Reading the interface of a minibinder for a Planctomycetia protein

The target, a carboxypeptidase regulatory-like domain-containing protein from Planctomycetia, possibly a single domain of it: MTLVGVRDKVGLGPILLVALLLGCSGDTGPQRYRVSGTVTHQGTPVPIGTIQFTPDASQGNSGPPAFSDIKDGKYDTDVTGKGFIGGPHIVAVDAFSGQNIDPDLLPSGKPLLLGYQKAFDLPKNQDVTLDLELTAK

The starting design, a helical minibinder of 92 residues: SESEIEFLRIALEKLKRLFRKLKKGEKPTDEEVEEFKEILKELAEYLPSKYPQVKEYLEEIVEMFEEDINYRALYFVIKVFIRLLERILREQ

The two are predicted to dock like this:
């Protein structure tokens, strides 16, 4: 396994236990909403990548980013990430081929397009579906 | 050879310095970008002759950066070459 050539501190026990309670349904932050959808590059589903939604400070928005992994052209912040709070955001995507030649050097394969960015105004107080076709510009 | 190993060590140090700058969010100068391109071009010629197993993806990566290098691509390519050089130097 390449991620961690060692059993990344398999010592799970004590970390697991601790803290017990406290966590009923008490929200400690603002409500987050799900964003999900498809990501394509030149018409083809992006095999592997990451998508991040950062509140756009230049438009007066603030808050934590939302994010998700992209797998087989699909992403869902409820599955592999954290949802968004709403308002103007900058979407950022890094896309990879998924063809693994060297798992230590290229764990997601060769890049297809890095640093894609686009501005979106995300709705407040609701989930959203957002499909992206990545362009060089 | 000893001169080839020294070349790799010097290249590694230069790449690490630029990588640390990029990690801090600093934009490289045009001169630093050109030096980076020269280093990677020399490595892409040298490494496949000594380590043929890396030839395929190095040729494609070098071609990508020669056309247009944005900040994310520069960061990615430098990271890959740093890890590759560290692997090679560790083996000797």
């Amino acid at each position: 396994m390449t991620l961690v050539g060692v059993r990344d501190k398999v010592g799970l026990g004590p970390i697991l236990l601790v803290a017990l309670l406290l966590g009923c349904s008490g929200d400690t932050g603002p409500q987050r909403y799900r964003v999900s959808g498809t990501v394509t590059h030149q018409g083809t589903p992006v095999p592997i990548g990451t998508i991040q939604f950062t509140p756009d400070a230049s438009q007066g928005n603030s808050g934590p980013p939302a994010f998700s992994d992209i797998k087989d052209g699909k992403y869902d912040t409820d599955v592999t990430g954290k949802g968004f709070i709403g308002g103007p955001h900058i979407v950022a995507v890094d896309a990879f081929s998924g063809q693994n030649i060297d798992p230590d050097l290229l764990p997601s394969g060769k890049p297809l397009l890095l640093g894609y960015q686009k501005a979106f105004d995300l709705p407040k107080n609701q989930d959203v579906t957002l499909d992206l076709e990545l362009t060089a510009k | 050879s000893e001169s080839e190993i020294e070349f790799l060590r010097i290249a590694l140090e230069k790449l690490k310095r630029l990588f640390r700058k990029l990690k801090k969010g600093e934009k490289p100068t045009d001169e630093e970008v050109e030096e980076f391109k020269e280093i990677l071009k020399e490595l892409a010629e040298y490494l496949p002759s000594k380590y043929p197993q890396v030839k395929e993806y190095l040729e494609e990566i070098v071609e990508m950066f020669e056309e247009d290098i944005n900040y994310r691509a520069l960061y990615f390519v430098i990271k890959v070459f740093i890890r590759l050089l560290e692997r090679i130097l560790r083996e000797q």

The site combined strand residues of the target (Asp94, Phe96, Leu114 and Gly115) with loop residues (Ile101, Asp102, Asp104, Leu105, Leu106, Lys110 and Pro111). It therefore offered a mixture of hydrophobic side chains, acidic groups and a lysine. The binder met it mainly with helices 3 and 4 and the loop between them. All structures and binding outcomes described here were computed rather than measured.

At each step a script made one edit to the best design so far, called the reference, and the variant was compared with it. The starting design was the first reference.

The first edit was Ile61→Val, and for this variant binding to the target probably deteriorated. Neither side chain, in helix 3, made steady contact with the target. Elsewhere, a hydrogen bond from the binder's Asn70 moved from the backbone of target Leu114 to that of Gly115. Removing a methyl group may have altered the binder's internal packing, but the contacts did not establish a cause. Ile61 stayed.

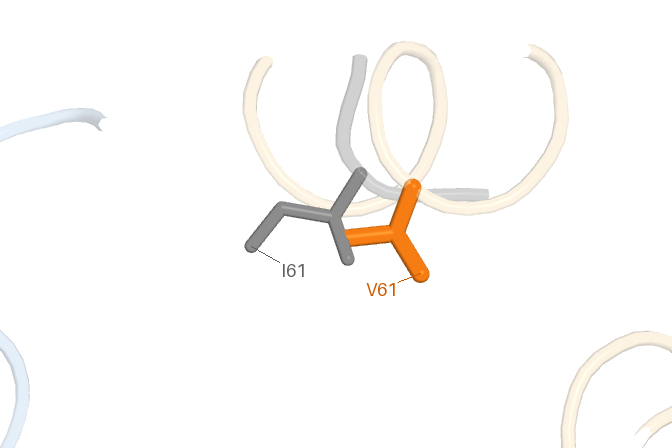
Ile61→Val, with the old binder laid onto the new pose and no target residue near enough to draw; in the close-ups the old side chain is gray, the new one orange and target residues blue. Only one of the repeated predictions is pictured each time, with dashes for its possible hydrogen bonds; the description keeps to bonds found in a majority of the models.

The Val80→Thr variant was predicted to lose a great deal of affinity. Val80, in helix 4, had only grazed the target's Leu105 and Leu106, yet with threonine there the binder could not be placed on the target with confidence. Threonine is about the size of valine but has a hydroxyl in place of a methyl group. A plausible inference is that this hydroxyl was costly to bury beside leucines, which offer it no side-chain hydrogen bond. The edit was dropped.

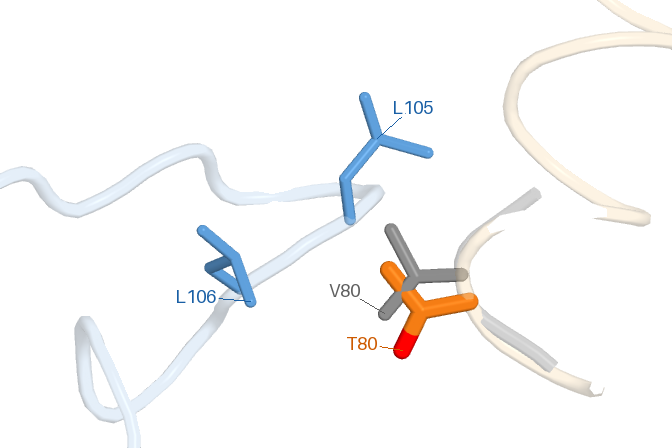
Val80→Thr, shown with target Leu105 and Leu106.

Following Phe76→Tyr, predicted binding was essentially unaltered. Phe76, in helix 4, lay against the target's Phe96, Leu106, Pro111 and Leu114. Tyrosine kept these contacts except the one with Leu106. The shared aromatic ring apparently did most of the work, and the added hydroxyl brought no net benefit, so the reference kept phenylalanine.

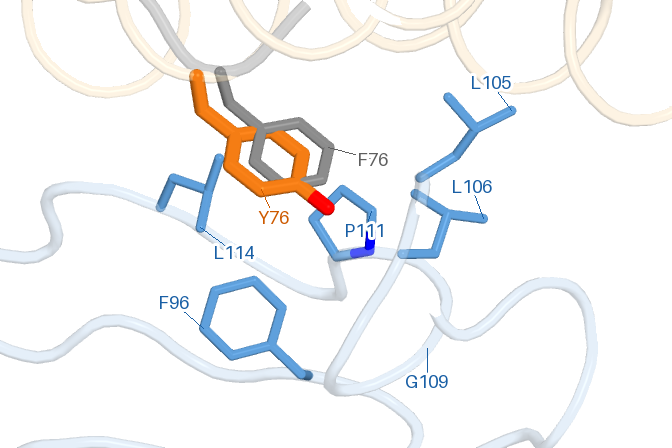
Phe76→Tyr amid target Phe96, Leu105, Leu106, Gly109, Pro111 and Leu114.

For the Tyr57→Val variant, binding probably improved. The tyrosine, in helix 3, had rested against target Leu106 and Lys110, whereas valine touched only Leu106. Lost contact does not itself explain a gain, but a compact hydrophobic side chain may have let the helix sit more comfortably against the target's loop. This variant became the reference.

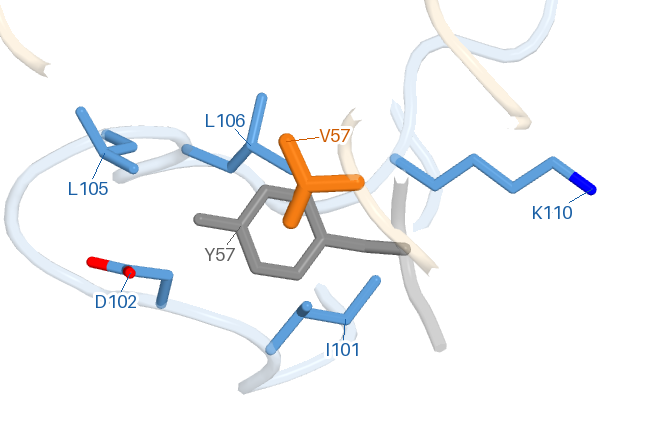
Tyr57→Val, shown with target Ile101, Asp102, Leu105, Leu106 and Lys110.

The Arg87→Gln variant lost affinity in the prediction. Arg87, in helix 4, had formed salt bridges with the target's Asp102 and Asp104 while lying against Leu105. Glutamine, shorter and neutral, only brushed Asp104 and Leu105. The loss of a positive charge beside these aspartates was the likely cause, and arginine was retained.

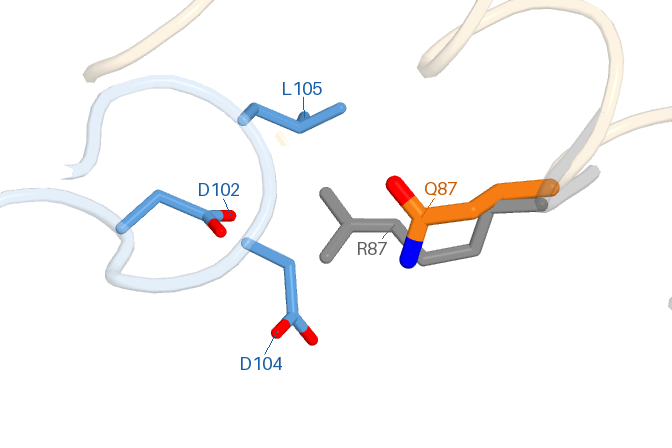
Arg87→Gln beside target Asp102, Asp104 and Leu105.

Following Glu60→Ile, predicted binding was greatly enhanced. Glu60, in helix 3, had leaned on target Lys110 and formed a salt bridge with it. Isoleucine gave up the salt bridge, stayed against the lysine and also reached target Ile101, while the binder's Val80 settled against Leu106. Lysine has a long hydrocarbon stem, so it can partner a hydrophobic residue as well as an acidic one. Here the nonpolar packing seemed to be worth more than the ion pair. The variant, carrying both Val57 and Ile60, became the reference.

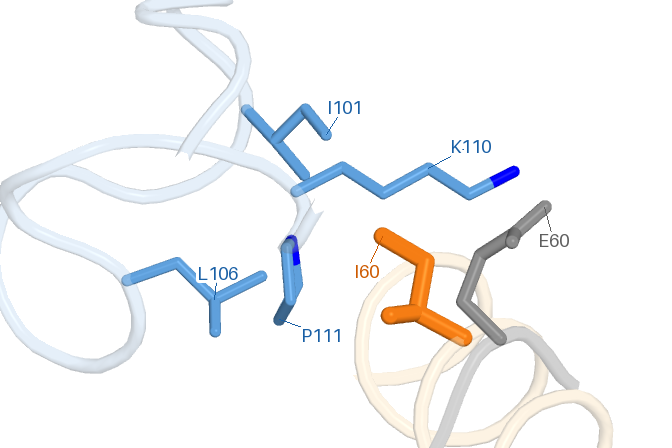
Glu60→Ile, shown with target Ile101, Leu106, Lys110 and Pro111.

For the Leu84→Glu variant, binding probably deteriorated sharply. Both side chains, in helix 4, lay against target Leu105, but the surrounding interface rearranged. The binder's Glu56 and Ile60 lost target Ile101, and its Arg72 lost a salt bridge with Asp94. New contacts joined binder Ile60 to Asn100, Glu67 to Lys110 and Arg72 to the backbone of Gly115, evidently without compensating. A carboxylate pressed against a leucine, on a loop that was already acidic, was presumably unfavorable. Leu84 stayed.

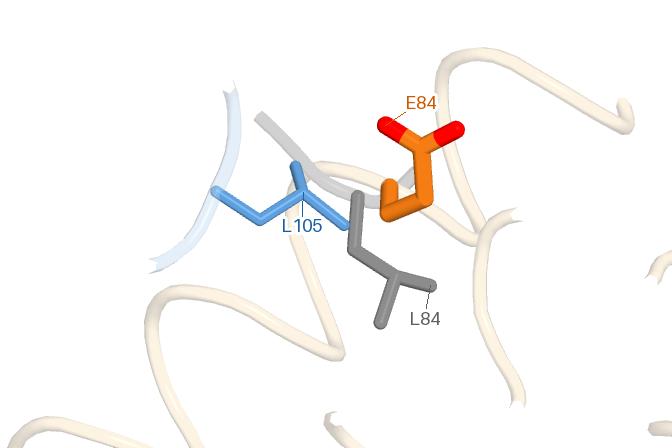
Leu84→Glu next to target Leu105.

The Pro48→Gly variant was predicted to keep its affinity. This position in helix 2 had no steady contact with the target before or after. Although glycine frees the backbone considerably, that freedom did not appear to affect the interface, and the reference was unchanged.

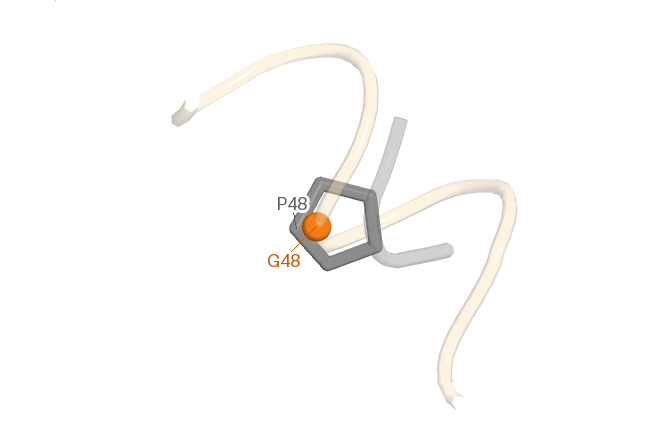
Pro48→Gly, with no target residue close enough to draw.

Following Gln53→Ser, modelled binding was much the same. Both residues, early in helix 3, made only marginal contact with target Asp102. Shortening a polar side chain at the rim apparently cost little and gained little, and the edit was not carried forward.

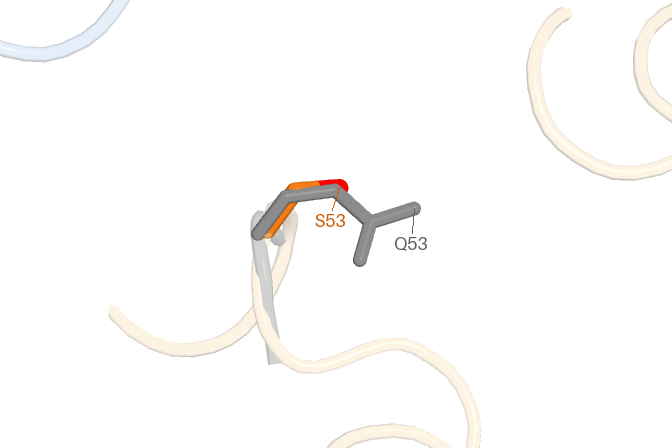
Gln53→Ser, with no target residue within drawing range.

For the Ile5→Glu variant, binding probably persisted unchanged. Neither residue, in helix 1, engaged the target steadily. The same kind of swap, hydrophobic to acidic, had been damaging at binder position 84, which suggests that location mattered more than the substitution itself. The reference kept Ile5.

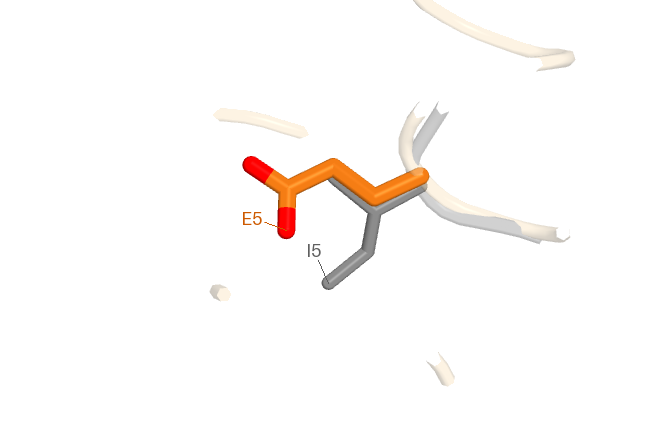
Ile5→Glu, with no target residue nearby to show.

The Arg83→Lys variant kept roughly the same predicted affinity. Arg83, in helix 4, had made both a salt bridge and a backbone hydrogen bond with target Asp104. Lysine preserved the charge but only skimmed Asp104 and Leu105. Those specific bonds therefore seemed dispensable, although this step left open whether the charge mattered. Arginine remained.

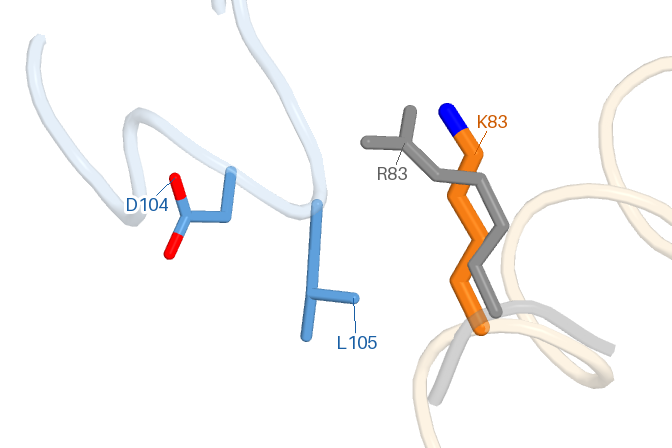
Arg83→Lys beside target Asp104 and Leu105.

Following Glu56→Phe, predicted binding was greatly reduced. Glu56, in helix 3, had rested against target Ile101, but phenylalanine met Asn100 instead. The binder's Val57 also lost Asp102, its Ile60 lost Ile101 and its Val80 lost Leu106. The bulky ring probably disturbed the fit of the helix against the loop, so a nearby hydrophobic residue on the target was no guarantee that an aromatic would suit. The edit was dropped.

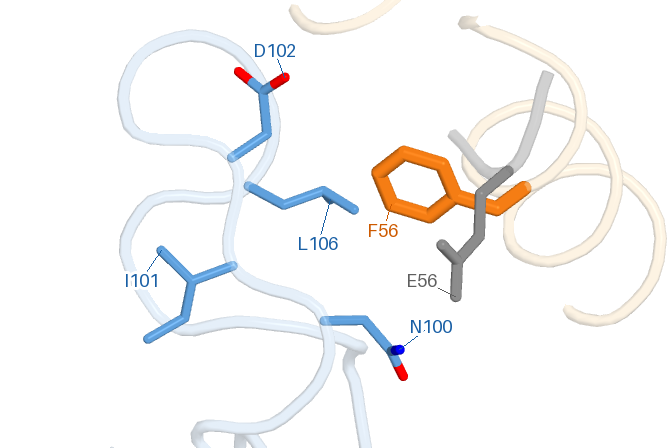
Glu56→Phe, shown with target Asn100, Ile101, Asp102 and Leu106.

For the Leu84→Met variant, binding probably stayed about the same. Methionine lay against target Leu105 just as leucine had. Taken with the glutamate result, this suggested that the position needed a nonpolar side chain but was forgiving about its exact shape. Leucine was kept.

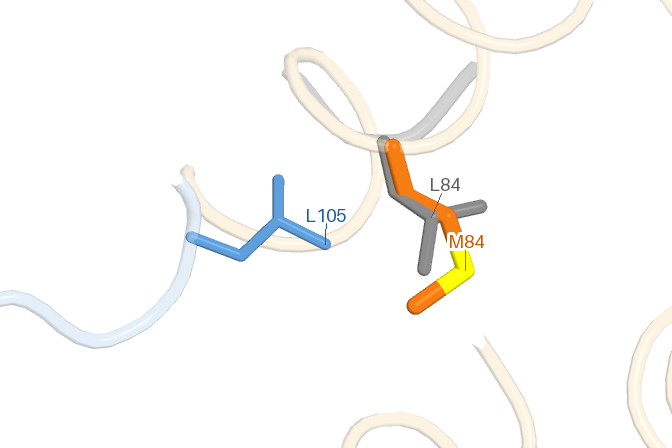
Leu84→Met next to target Leu105.

The Arg83→Leu variant was also computed to keep its affinity. Leucine lost the salt bridge and hydrogen bond to target Asp104 and made only glancing contact with Leu105. This addressed the question left by lysine, since even the charge appeared unnecessary here. Polar contacts exposed to water often yield little net energy, which may be why. The reference again kept Arg83.

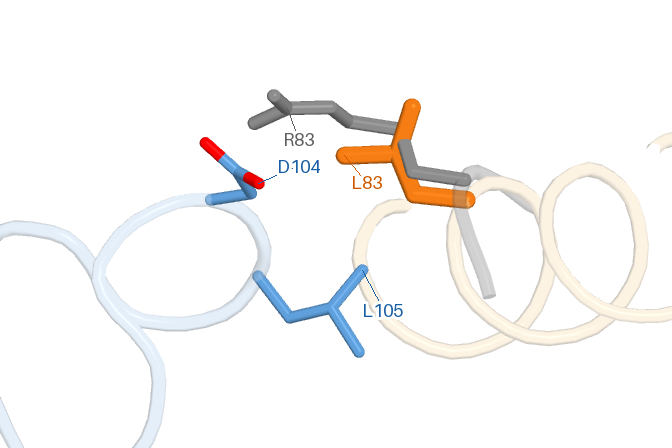
Arg83→Leu beside target Asp104 and Leu105.

Following Arg87→Phe, predicted binding was reduced. Phenylalanine made no steady target contact, giving up the salt bridges to Asp102 and Asp104 and the packing against Leu105. A polar and an aromatic replacement had now both fallen short, consistent with a need for a long, positively charged side chain. Arg87 stayed, and it seemed to matter much more than Arg83 just one helical turn away.

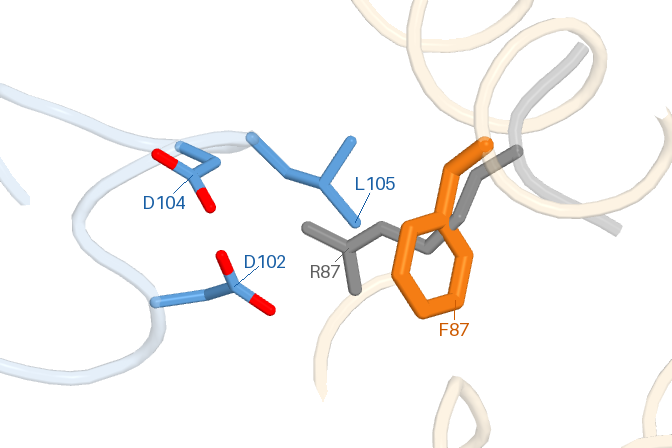
Arg87→Phe, shown with target Asp102, Asp104 and Leu105.

For the Glu63→Asp variant, binding probably persisted unchanged. Glu63, in helix 3, had formed a salt bridge with target Lys110, and the shorter aspartate made no steady contact. As at position 60, an ion pair with this lysine appeared expendable. The edit was not adopted.

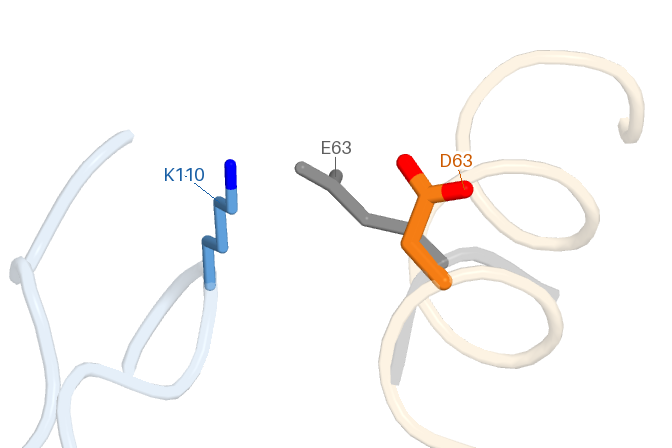
Glu63→Asp near target Lys110.

The Ile60→Tyr variant suffered a large loss of predicted affinity. Instead of lying against target Ile101 and Lys110, tyrosine reached Pro111 and Leu114 and hydrogen-bonded to the Leu114 backbone. Meanwhile the binder's Glu56 lost Ile101, and its Val57 lost Asp102 and Leu105. The ring was probably too large for the space isoleucine had filled, and shifted the binder. With glutamate and tyrosine both faring worse, the position seemed to suit a medium-sized aliphatic residue, and Ile60 stayed.

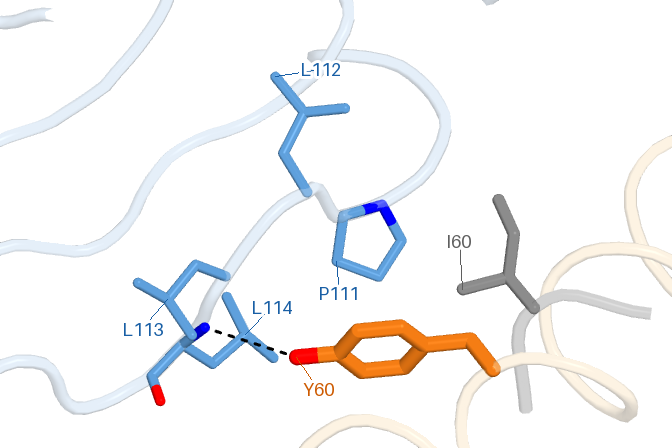
Ile60→Tyr, with the old binder laid onto the new pose and target Pro111, Leu112, Leu113 and Leu114 drawn.

Following Asn70→Val, modelled binding was reduced. Asn70, in the loop between helices 3 and 4, had hydrogen-bonded to the backbone of target Leu114. Valine has no polar side-chain group and only brushed that residue. The binder's Ile60 gained contact with Leu106, but this apparently did not offset the lost bond. Asparagine was retained.

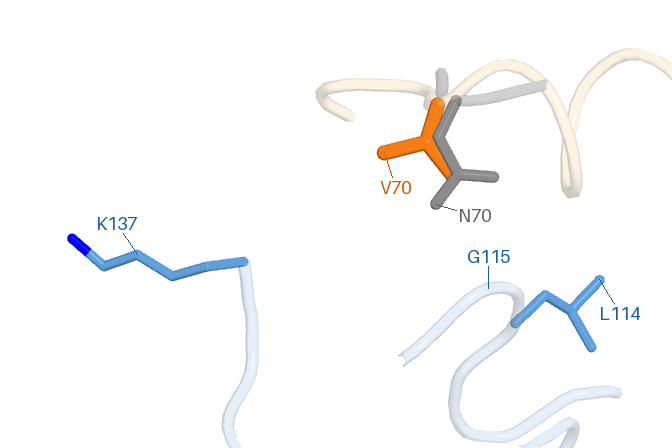
Asn70→Val, shown with target Leu114, Gly115 and Lys137.

For the Pro52→Ala variant, binding probably deteriorated severely. Neither residue, at the start of helix 3, steadily touched the target, yet nearby contacts changed. The binder's Glu56 lost Ile101, its Val57 traded Asp102 and Leu105 for Lys110, and its Val54 came against Leu105 and Leu106. Proline restricts the backbone and may have held the beginning of the helix in position, though that remains an inference. The edit was dropped.

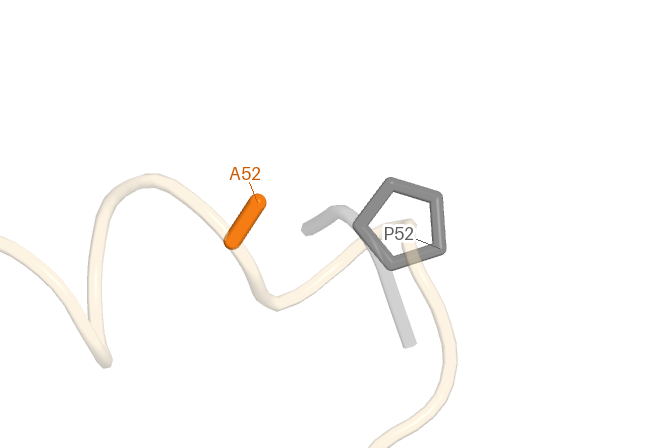
Pro52→Ala, with the old binder laid onto the new pose and no target residue close enough to draw.

The best design overall carried Tyr57→Val and Glu60→Ile. It was predicted to bind far better than the starting design, and its interface was modelled with confidence.

Its sequence: SESEIEFLRIALEKLKRLFRKLKKGEKPTDEEVEEFKEILKELAEYLPSKYPQVKEVLEIIVEMFEEDINYRALYFVIKVFIRLLERILREQ

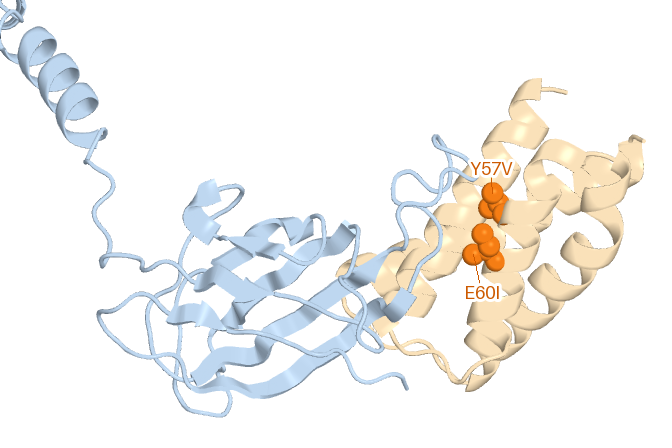
The whole final complex, with the target pale blue, the binder pale orange and the side chains that differ from the start as orange spheres.

For this target, the predictions favored a close, largely nonpolar fit against Ile101, Leu105, Leu106 and the stem of Lys110. On the binder, that meant compact aliphatic residues at positions 57 and 60, valine at 80, and leucine or methionine at 84. An aromatic ring at 76, either phenylalanine or tyrosine, covered the target's Phe96, Pro111 and Leu114. The polar contacts most worth keeping were those of binder Arg87 with Asp102 and Asp104, and of binder Asn70 with the Leu114 backbone, whereas the salt bridges from positions 63 and 83 were optional. Binder Met64 and Arg72 also met the target but were never edited, so their importance was untested.

The predictions argued against bulky rings at binder positions 56, 57 and 60, a hydroxyl at 80, an acid at 60 or 84, and a neutral residue at 87. They also favored leaving Pro52 and Ile61 in place, even though neither made steady contact with the target.